# Side-chain substitutions in a minibinder against a PadR-family domain

The site on this target, the PadR N-terminal domain-containing transcription regulator from Lactobacillaceae, posed a problem of mixed chemistry. A binder had to cover tyrosine rings, prolines and glycines while accommodating the positively charged side chains beside them.

Target sequence: MNNSQLLKGILEGCVLFVISDGEIYGYELVQKLNKLGFTDLIGGTVYPLLQKLEKRGDLSSQRKPSSEGPSRKYYSLTTQGRKQMTEFADQWQSLELVVNQIISRKGEQDD

Starting 66-residue minibinder: MEEYVRAYRRAFDELAKELTPEELREWYEDNVWDMAGEIAAQGYSLEEARKALEEEFERAMEELAQ

Predicted complex (target, then binder):
């Protein structure tokens, strides 16, 4: 899957929603996103995104013990991150309606 | 391993545009075991994965010091 500016913006919102289910470390997040449909996504894309979101104030992180070696960096939503998550959902709903109407109009005109 | 290591090298270079070398090293140390775990899941030992990442990361850091 080619990563475009549009897809990266959508991925940011999706990441916030997945993290909202509970704190998570980066590899676990990649696995969840793969299972949800981002099948070509790898850590090289996700880890810089997590850093961006944390620097922007949408995420916070904490190191915690792990059974698989040294401690792991777990990410959680901040208050700002939850607000951004809600705003993304609203923006997506509005965009989806417009896009779907345009696609349906095209299909009706082309038979 | 090569696809993942190459992607992480690009990630290191991208982050270096926004982070100081000290911040980038801290970020790397905070995340290396998670990144290594992703690579290890492809059929490598955790030690092999960490070594490959460390080699690329130290090369990126050396280039920043130039």
């Amino acid at each position: 899957m080619n990563n475009s500016q549009l897809l990266k913006g959508i991925l940011e919102g999706c990441v916030l929603f997945v993290i909202s289910d509970g704190e998570i470390y980066g590899y676990e997040l990649v696995q969840k996103l793969n299972k949800l449909g981002f099948t070509d996504l790898i850590g090289g894309t996700v880890y810089p995104l997590l850093q961006k979101l944390e620097k922007r104030g949408d995420l916070s992180s904490q190191r915690k013990p792990s059974s698989e070696g040294p401690s792991r960096k777990y990410y959680s939503l901040t208050t700002q991150g939850r607000k951004q998550m809600t705003e993304f959902a609203d923006q997506w709903q509005s965009l989806e309606l417009v896009v779907n109407q345009i696609i349906s109009r095209k299909g009706e005109q082309d038979d | 391993m090569e696809e993942y290591v190459r992607a992480y090298r690009r990630a290191f270079d991208e982050l270096a545009k926004e982070l100081t070398p000290e911040e980038l090293r801290e970020w790397y140390e905070d995340n290396v075991w998670d990144m290594a775990g992703e690579i290890a899941a492809q059929g490598y030992s955790l030690e092999e994965a960490r070594k490959a990442l460390e080699e690329e990361f130290e090369r990126a850091m050396e280039e920043l010091a130039q």

The binder's first helix lay along target Ile42, Gly43, Gly44, Tyr47, Pro48 and Gln51. Its second helix also met Tyr47 and reached target Tyr27, Arg63, Pro70, Arg72 and Lys73.

All structures and binding outcomes here were computed, and none was measured. Each variant was built on and compared with the reference, the best design up to that point. Substitutions always refer to the binder and were carried forward only where stated.

## 1. Asp34Asn

Binder Asp34, in helix 2, rested on target Tyr47 and formed a salt bridge with Arg72. Once Asp34Asn was introduced, the predicted interaction weakened sharply. No reliable binding geometry emerged. The neutral amide could not form a salt bridge, on which this particular design may have depended.

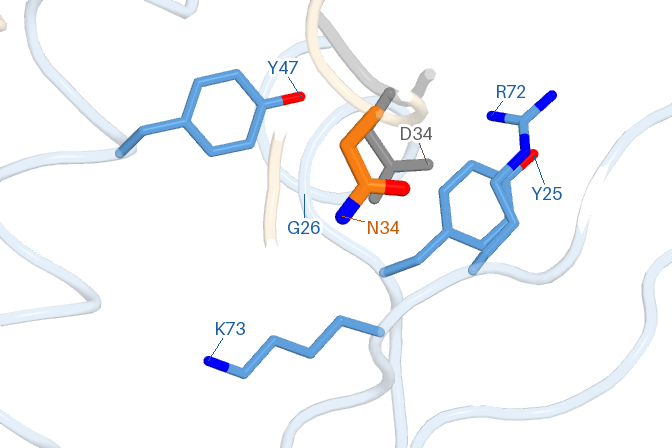
Asp34Asn near target Tyr47 and Arg72, with the old side chain gray, the new one orange and target residues blue. Only one of the repeated predictions is pictured each time, with dashes for its possible hydrogen bonds; the text follows the consensus of the predictions, so the two can differ.

## 2. Trp27Phe/Met35Ser/Gly37Met

In binder helix 2, Trp27 lay against target Tyr47 and Gln51, Met35 touched Tyr47, and Gly37 grazed target Tyr27. On this prediction, Trp27Phe/Met35Ser/Gly37Met made binding stronger, and the variant became the reference.

Phe27 added target Pro48 to its contacts, Met37 covered target Tyr25 and Tyr27, and Ser35 only skimmed Tyr47. Binder Asp34 gained a hydrogen bond to the target Tyr27 backbone, while binder Tyr8 lost its contacts. Better coverage of the target's rings plausibly helped, although no substitution could be credited alone.

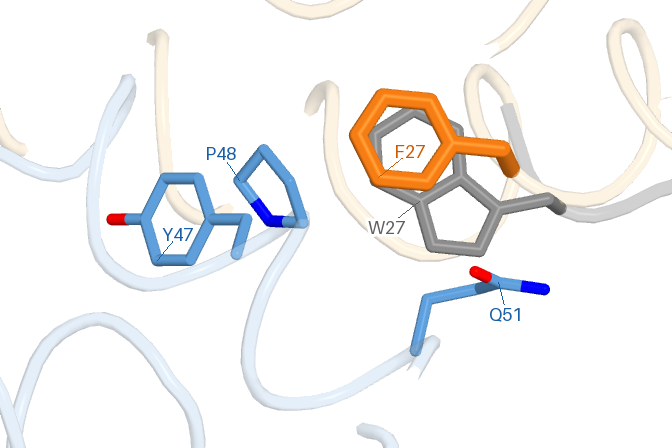
Trp27Phe beside target Tyr47, Pro48 and Gln51.

## 3. Trp33Tyr/Glu38Asp

Binder Trp33 covered target Gly69, Pro70 and Arg72. Glu38, further along helix 2, touched target Tyr27 and Ile42 and hydrogen-bonded to the Gly43 backbone. Versus the reference, Trp33Tyr/Glu38Asp was probably the weaker binder.

Tyr33 no longer reached Gly69. Asp38 gave up Ile42 and Gly43 and hydrogen-bonded to target Tyr47 instead. Either the smaller ring or the shorter acid could have been responsible.

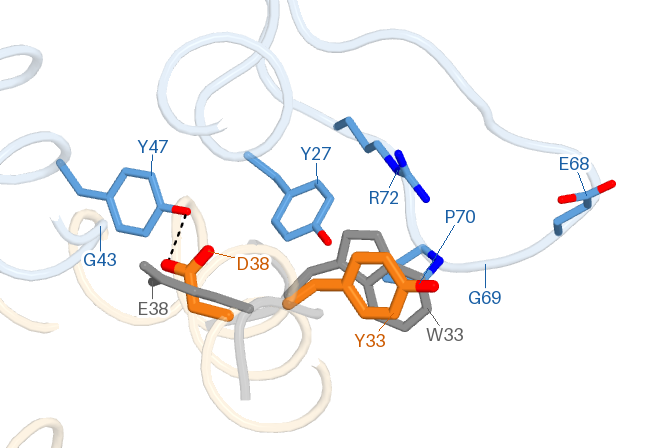
Trp33Tyr and Glu38Asp with target Tyr27, Gly43, Tyr47, Pro70 and Arg72.

## 4. Glu23Phe/Glu38Asp

Binder Glu23, early in helix 2, brushed target Lys55, while Glu38 held the target Gly43 backbone. The Glu23Phe/Glu38Asp mutant was expected to bind far less avidly than the reference. Its position on the target was uncertain. The recurrence of Asp38 cast suspicion on the shortened side chain, but removing an acid near Lys55 may have added to the loss.

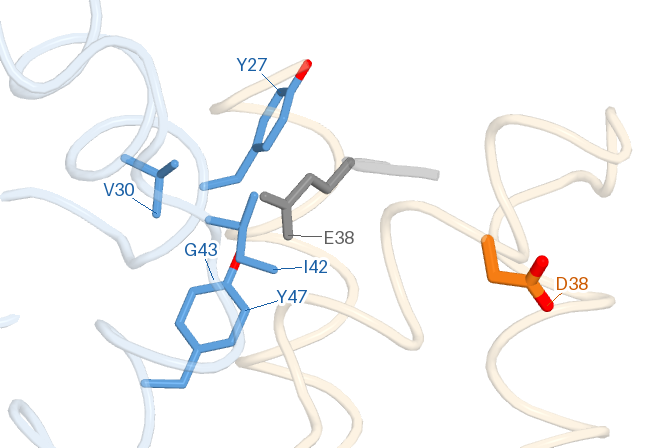
Glu38Asp, overlaid on the reference pose, near target Tyr27, Ile42, Gly43 and Tyr47.

## 5. Ala11Pro/Asp30Asn/Met37Ala

Ala11, in binder helix 1, sat on target Pro48. In helix 2, Asp30 paired with target Arg63 and Lys73, and Met37 covered target Tyr25 and Tyr27. With Ala11Pro/Asp30Asn/Met37Ala, computed binding came out much weaker, and no dependable complex was obtained. Proline disrupts helices, asparagine lacks the charge, and alanine offers little surface, so any of these could have contributed.

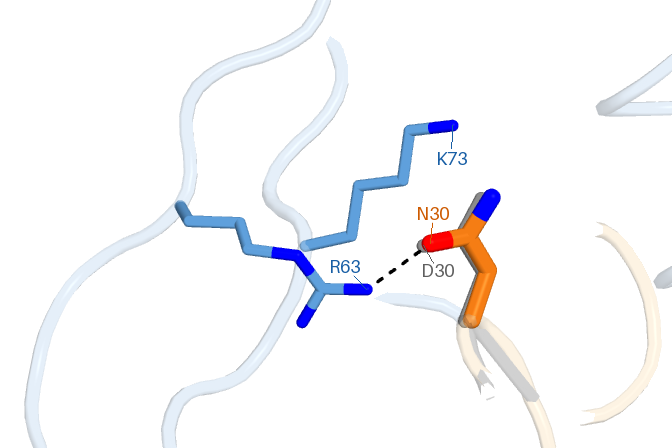
Asp30Asn beside target Arg63 and Lys73.

## 6. Asn31Leu

Binder Asn31, in helix 2, lay against target Tyr47. Upon Asn31Leu, the modelled complex formed far less readily. The binder had no well-defined placement, leaving no contacts to explain the result. Although leucine often suits an aromatic neighbor, this position may have required a compact, polar group.

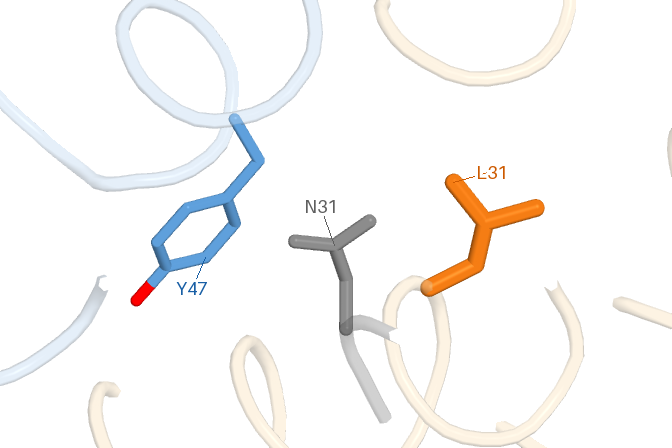
Asn31Leu, overlaid on the reference pose, next to target Tyr47.

## 7. Glu38Lys

Binder Glu38 touched target Tyr27 and Ile42 and accepted a hydrogen bond from the Gly43 backbone. Once Glu38Lys was introduced, the predicted interaction weakened greatly. No trustworthy arrangement was found. Lysine has length, but its positive amine cannot accept that hydrogen bond, which suggested that the carboxylate itself mattered.

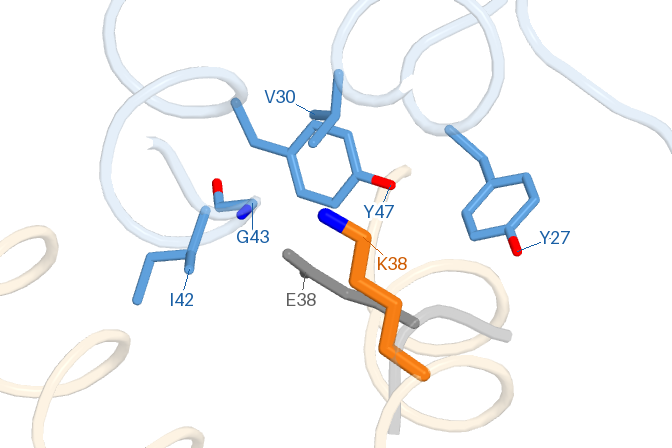
Glu38Lys among target Tyr27, Val30, Ile42, Gly43 and Tyr47.

## 8. Ala11Ile/Asp30Trp/Met37Gly

Binder Ala11 met target Pro48, Asp30 bridged target Arg63 and Lys73, and Met37 lay over target Tyr25 and Tyr27. On this prediction, Ala11Ile/Asp30Trp/Met37Gly made binding much weaker. The complex was again poorly defined. As in variant 5, the acid at position 30 and the methionine at 37 were removed together, a likely shared cause whose parts could not be separated.

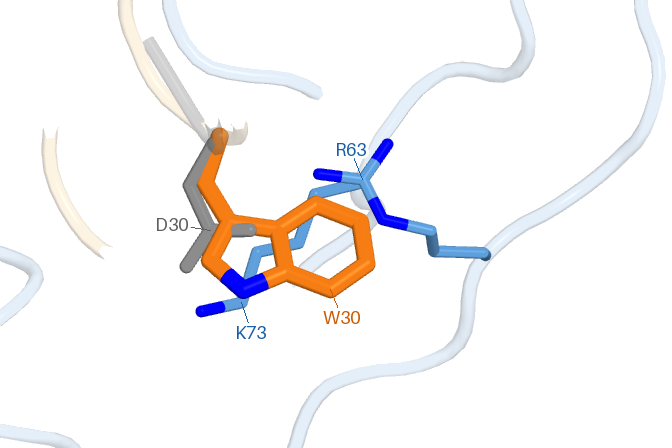
Asp30Trp, overlaid on the reference pose, beside target Arg63 and Lys73.

## 9. Ala11Leu/Glu29Thr/Asp34Asn

Binder Ala11 touched target Pro48, and Glu29, in helix 2, grazed target Arg63. Asp34 now lay against target Gly26, Tyr27 and Tyr47 and hydrogen-bonded to the Tyr27 backbone. Versus the reference, Ala11Leu/Glu29Thr/Asp34Asn was probably an equally good binder and was not retained.

Leu11 met target Gly44 instead of Pro48, Thr29 remained peripheral, and Asn34 preserved the aspartate's contacts. In contrast to variant 1, position 34 had no steady Arg72 salt bridge to lose, which may explain why the amide was tolerated.

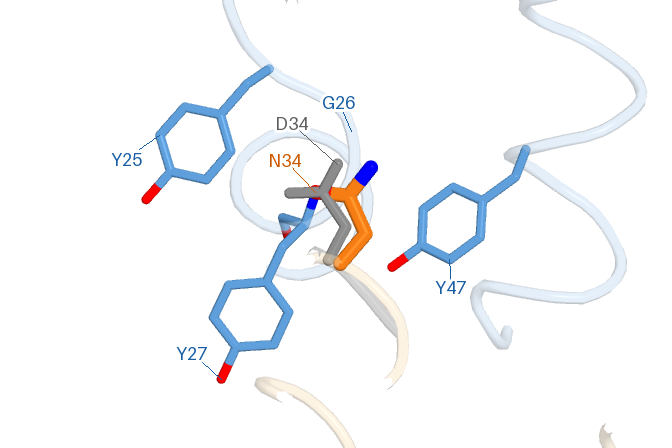
Asp34Asn with target Tyr25, Gly26, Tyr27 and Tyr47.

## 10. Phe27Met

Binder Phe27 fitted against target Tyr47, Pro48 and Gln51. The Phe27Met mutant was expected to bind less avidly than the reference. Met27 kept Pro48 and Gln51 but lost Tyr47, and binder Asp34 lost its backbone hydrogen bond. A rigid aromatic ring apparently filled this space better than a flexible thioether.

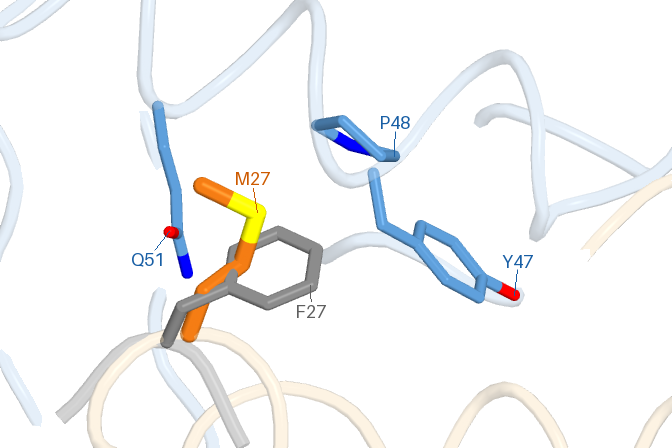
Phe27Met facing target Tyr47, Pro48 and Gln51.

## 11. Tyr8Met/Asp34Asn

Binder Tyr8, in helix 1, had no persistent target contact, while Asp34 lay against target Gly26, Tyr27 and Tyr47. With Tyr8Met/Asp34Asn, computed binding came out stronger, and this variant became the reference.

Met8 settled on target Gly44, and Asn34 kept its packing but not the backbone hydrogen bond. Binder Glu38 traded target Ile42 for Val30 and Tyr47, hydrogen-bonding to the latter. Methionine may have adapted better than tyrosine to the shallow glycine surface, but its effect was not isolated.

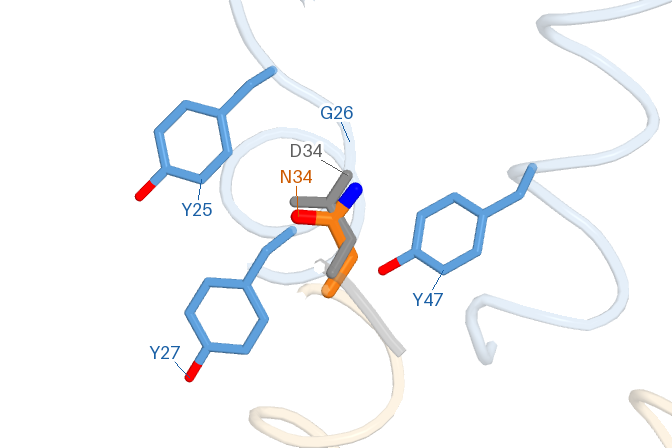
Asp34Asn shown against target Tyr25, Gly26, Tyr27 and Tyr47.

## 12. Ala7Gly

Binder Ala7, in helix 1, made only glancing contact with target Ile42. Upon Ala7Gly, the modelled complex formed more readily, and the substitution was carried forward.

Gly7 itself only skimmed target Ile42 and Gly44. However, binder Met8 reached target Tyr47, Ala11 regained Pro48, and Asn34 hydrogen-bonded to the target Tyr27 backbone. Removing the methyl group perhaps let the helix seat more closely, outweighing glycine's usual cost to helix stability.

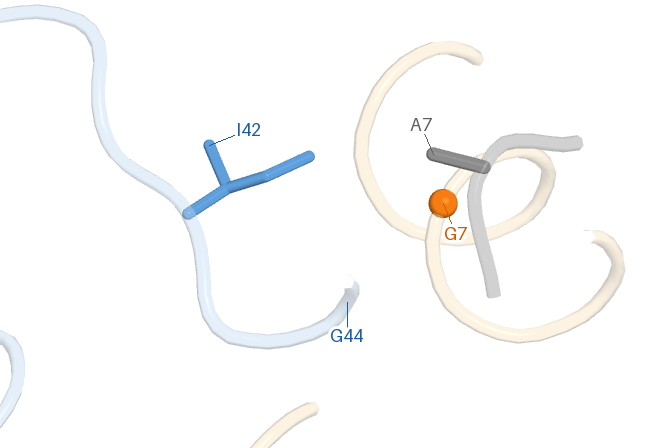
Ala7Gly near target Ile42 and Gly44.

## 13. Glu3Lys/Pro21Leu

Binder Glu3, in helix 1, brushed target Ile42, and Pro21, at the start of helix 2, had no lasting target contact. Once Glu3Lys/Pro21Leu was introduced, the predicted interaction persisted essentially unaltered. Lys3 lay against Ile42, while Leu21 remained unengaged. The added contact at the rim seemed to be worth little.

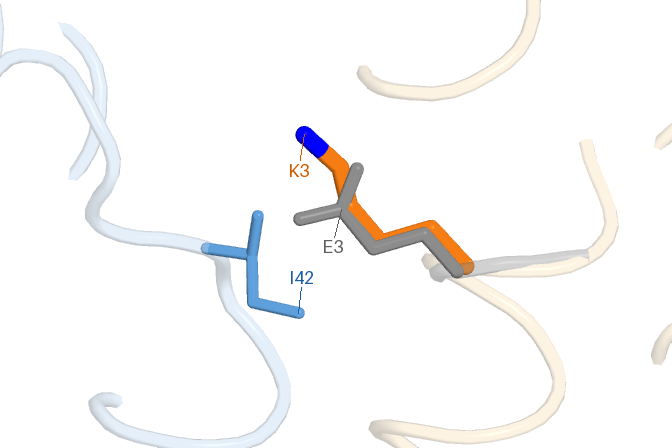
Glu3Lys next to target Ile42.

## 14. Lys51Glu

Binder Lys51, in helix 3, lay outside the interface. On this prediction, Lys51Glu made binding no different. Glu51 also found no partner, so the charge reversal was presumably too remote to matter.

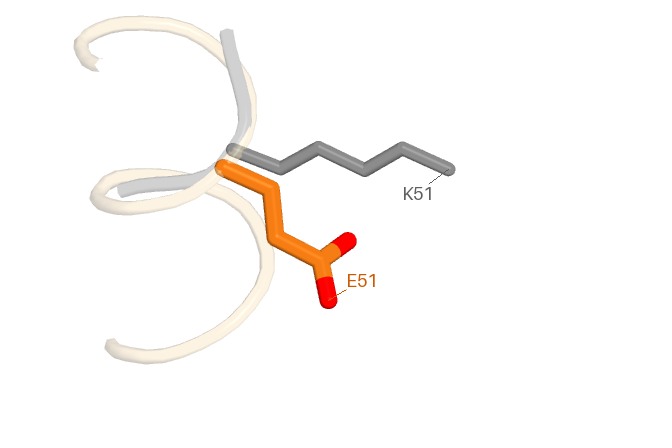
Lys51Glu, with no target residue close enough to be drawn.

## 15. Glu14Tyr/Asn31Leu/Trp33Val

Binder Glu14, in helix 1, formed a salt bridge with target Lys8. Asn31 touched target Tyr47, and Trp33 lay on target Pro70. Versus the reference, Glu14Tyr/Asn31Leu/Trp33Val was probably a much weaker binder.

Tyr14 exchanged the salt bridge for contact with target Pro48, while Leu31 and Val33 both disengaged. Leu31 had already been costly alone in variant 6, although the lost charge pair and indole ring may also have counted.

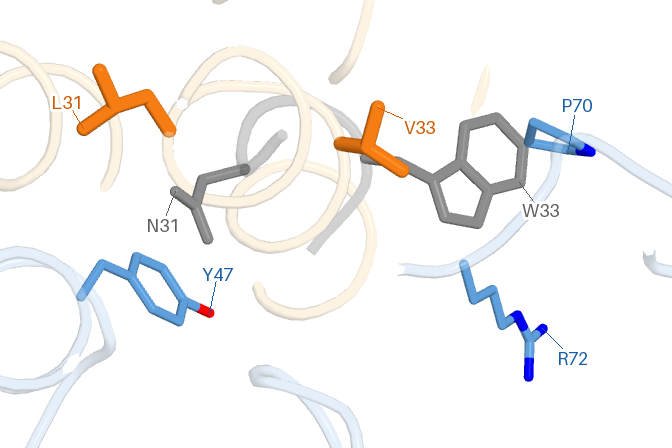
Asn31Leu and Trp33Val with target Tyr47, Pro70 and Arg72.

## 16. Glu18Asp/Glu38Gly

Binder Glu18, at the end of helix 1, had no stable target partner. Glu38 rested on target Tyr27 and hydrogen-bonded to Tyr47 and the Gly43 backbone. The Glu18Asp/Glu38Gly mutant was expected to bind far less avidly than the reference.

Asp18 just reached target Lys55, and Gly38 kept only a faint contact with Tyr27. Loss of the Glu38 hydrogen bonds was the likelier cause, consistent with the aspartate and lysine variants at that position.

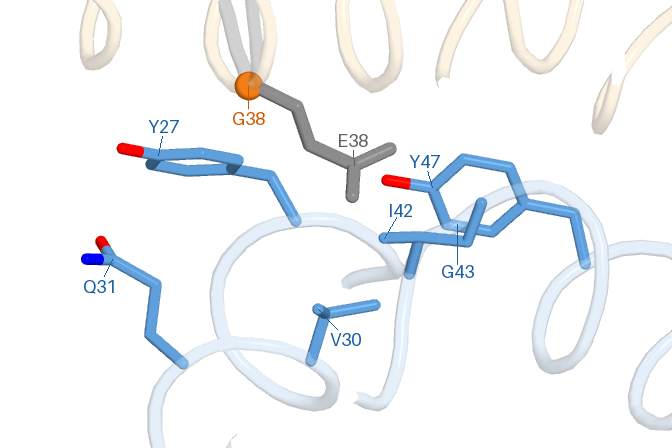
Glu38Gly near target Tyr27, Ile42, Gly43 and Tyr47.

## 17. Tyr4Val/Phe27Asn/Asn34Gly

Binder Tyr4, in helix 1, covered target Ile42. Phe27 met target Tyr47, Pro48 and Gln51, and Asn34 lay against target Gly26, Tyr27 and Tyr47. With Tyr4Val/Phe27Asn/Asn34Gly, computed binding came out much weaker.

Val4 lost Ile42, Asn27 offered only a hydrogen bond to Gln51, and Gly34 scarcely reached its neighbors and lost the backbone hydrogen bond. The new polar contact apparently could not replace so much packing.

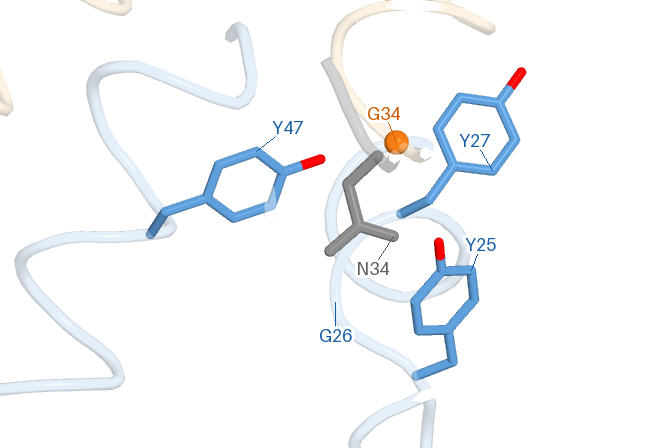
Asn34Gly beside target Tyr25, Gly26, Tyr27 and Tyr47.

## 18. Ser45Asp

Binder Ser45, in the loop before helix 3, was clear of the target. Upon Ser45Asp, the modelled complex formed about as readily. Asp45 stayed clear too, which probably explained the indifference. A salt bridge appeared between binder Glu26 and target Arg63 without evident benefit.

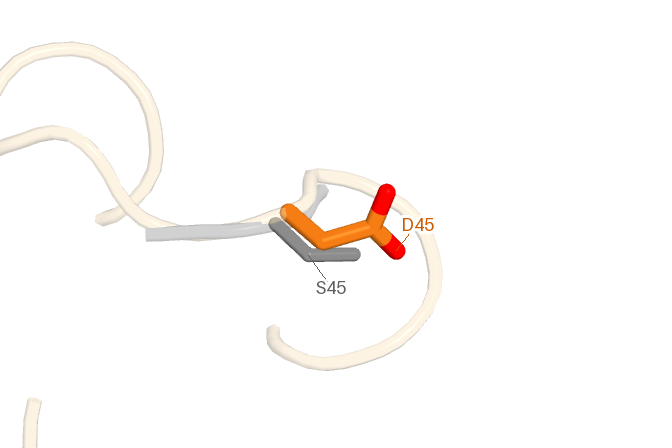
Ser45Asp, with no target residue near enough to be shown.

## The resulting design

Variant 12 was the best overall, carrying Ala7Gly/Tyr8Met/Trp27Phe/Asp34Asn/Met35Ser/Gly37Met. Its interface was modelled with confidence, and it was predicted to bind far better than the starting design.

Final sequence: MEEYVRGMRRAFDELAKELTPEELREFYEDNVWNSAMEIAAQGYSLEEARKALEEEFERAMEELAQ

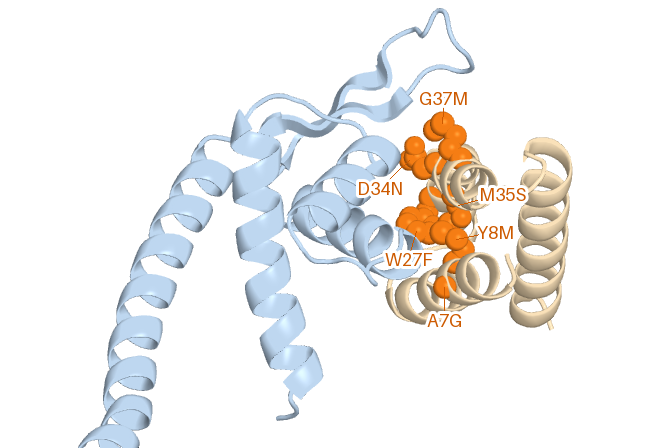
The whole final complex, with the target pale blue, the binder pale orange and side chains that differ from the start as orange spheres.

## What the target favored

The predictions favored a binder built around target Tyr47. This meant an aromatic ring at binder position 27, asparagine at 31, and a glutamate at 38 able to reach both Tyr47 and the target Gly43 backbone. Asparagine suited position 34 once that residue engaged target Tyr27, but not while it paired with Arg72. In helix 1, glycine at 7 alongside methionine at 8 fitted the shallow surface near target Gly44.

Support was less direct for the binder's acids at 14 and 30, facing target Lys8 and Arg63/Lys73, and for Tyr4, Trp33 and Met37, covering target Ile42, Pro70 and Tyr27. These were changed only in combination.

The predictions argued against shortening Glu38 or reversing its charge, placing leucine at 31, and removing the ring at 27. Added charges at the remote binder positions 45 and 51 offered no predicted gain.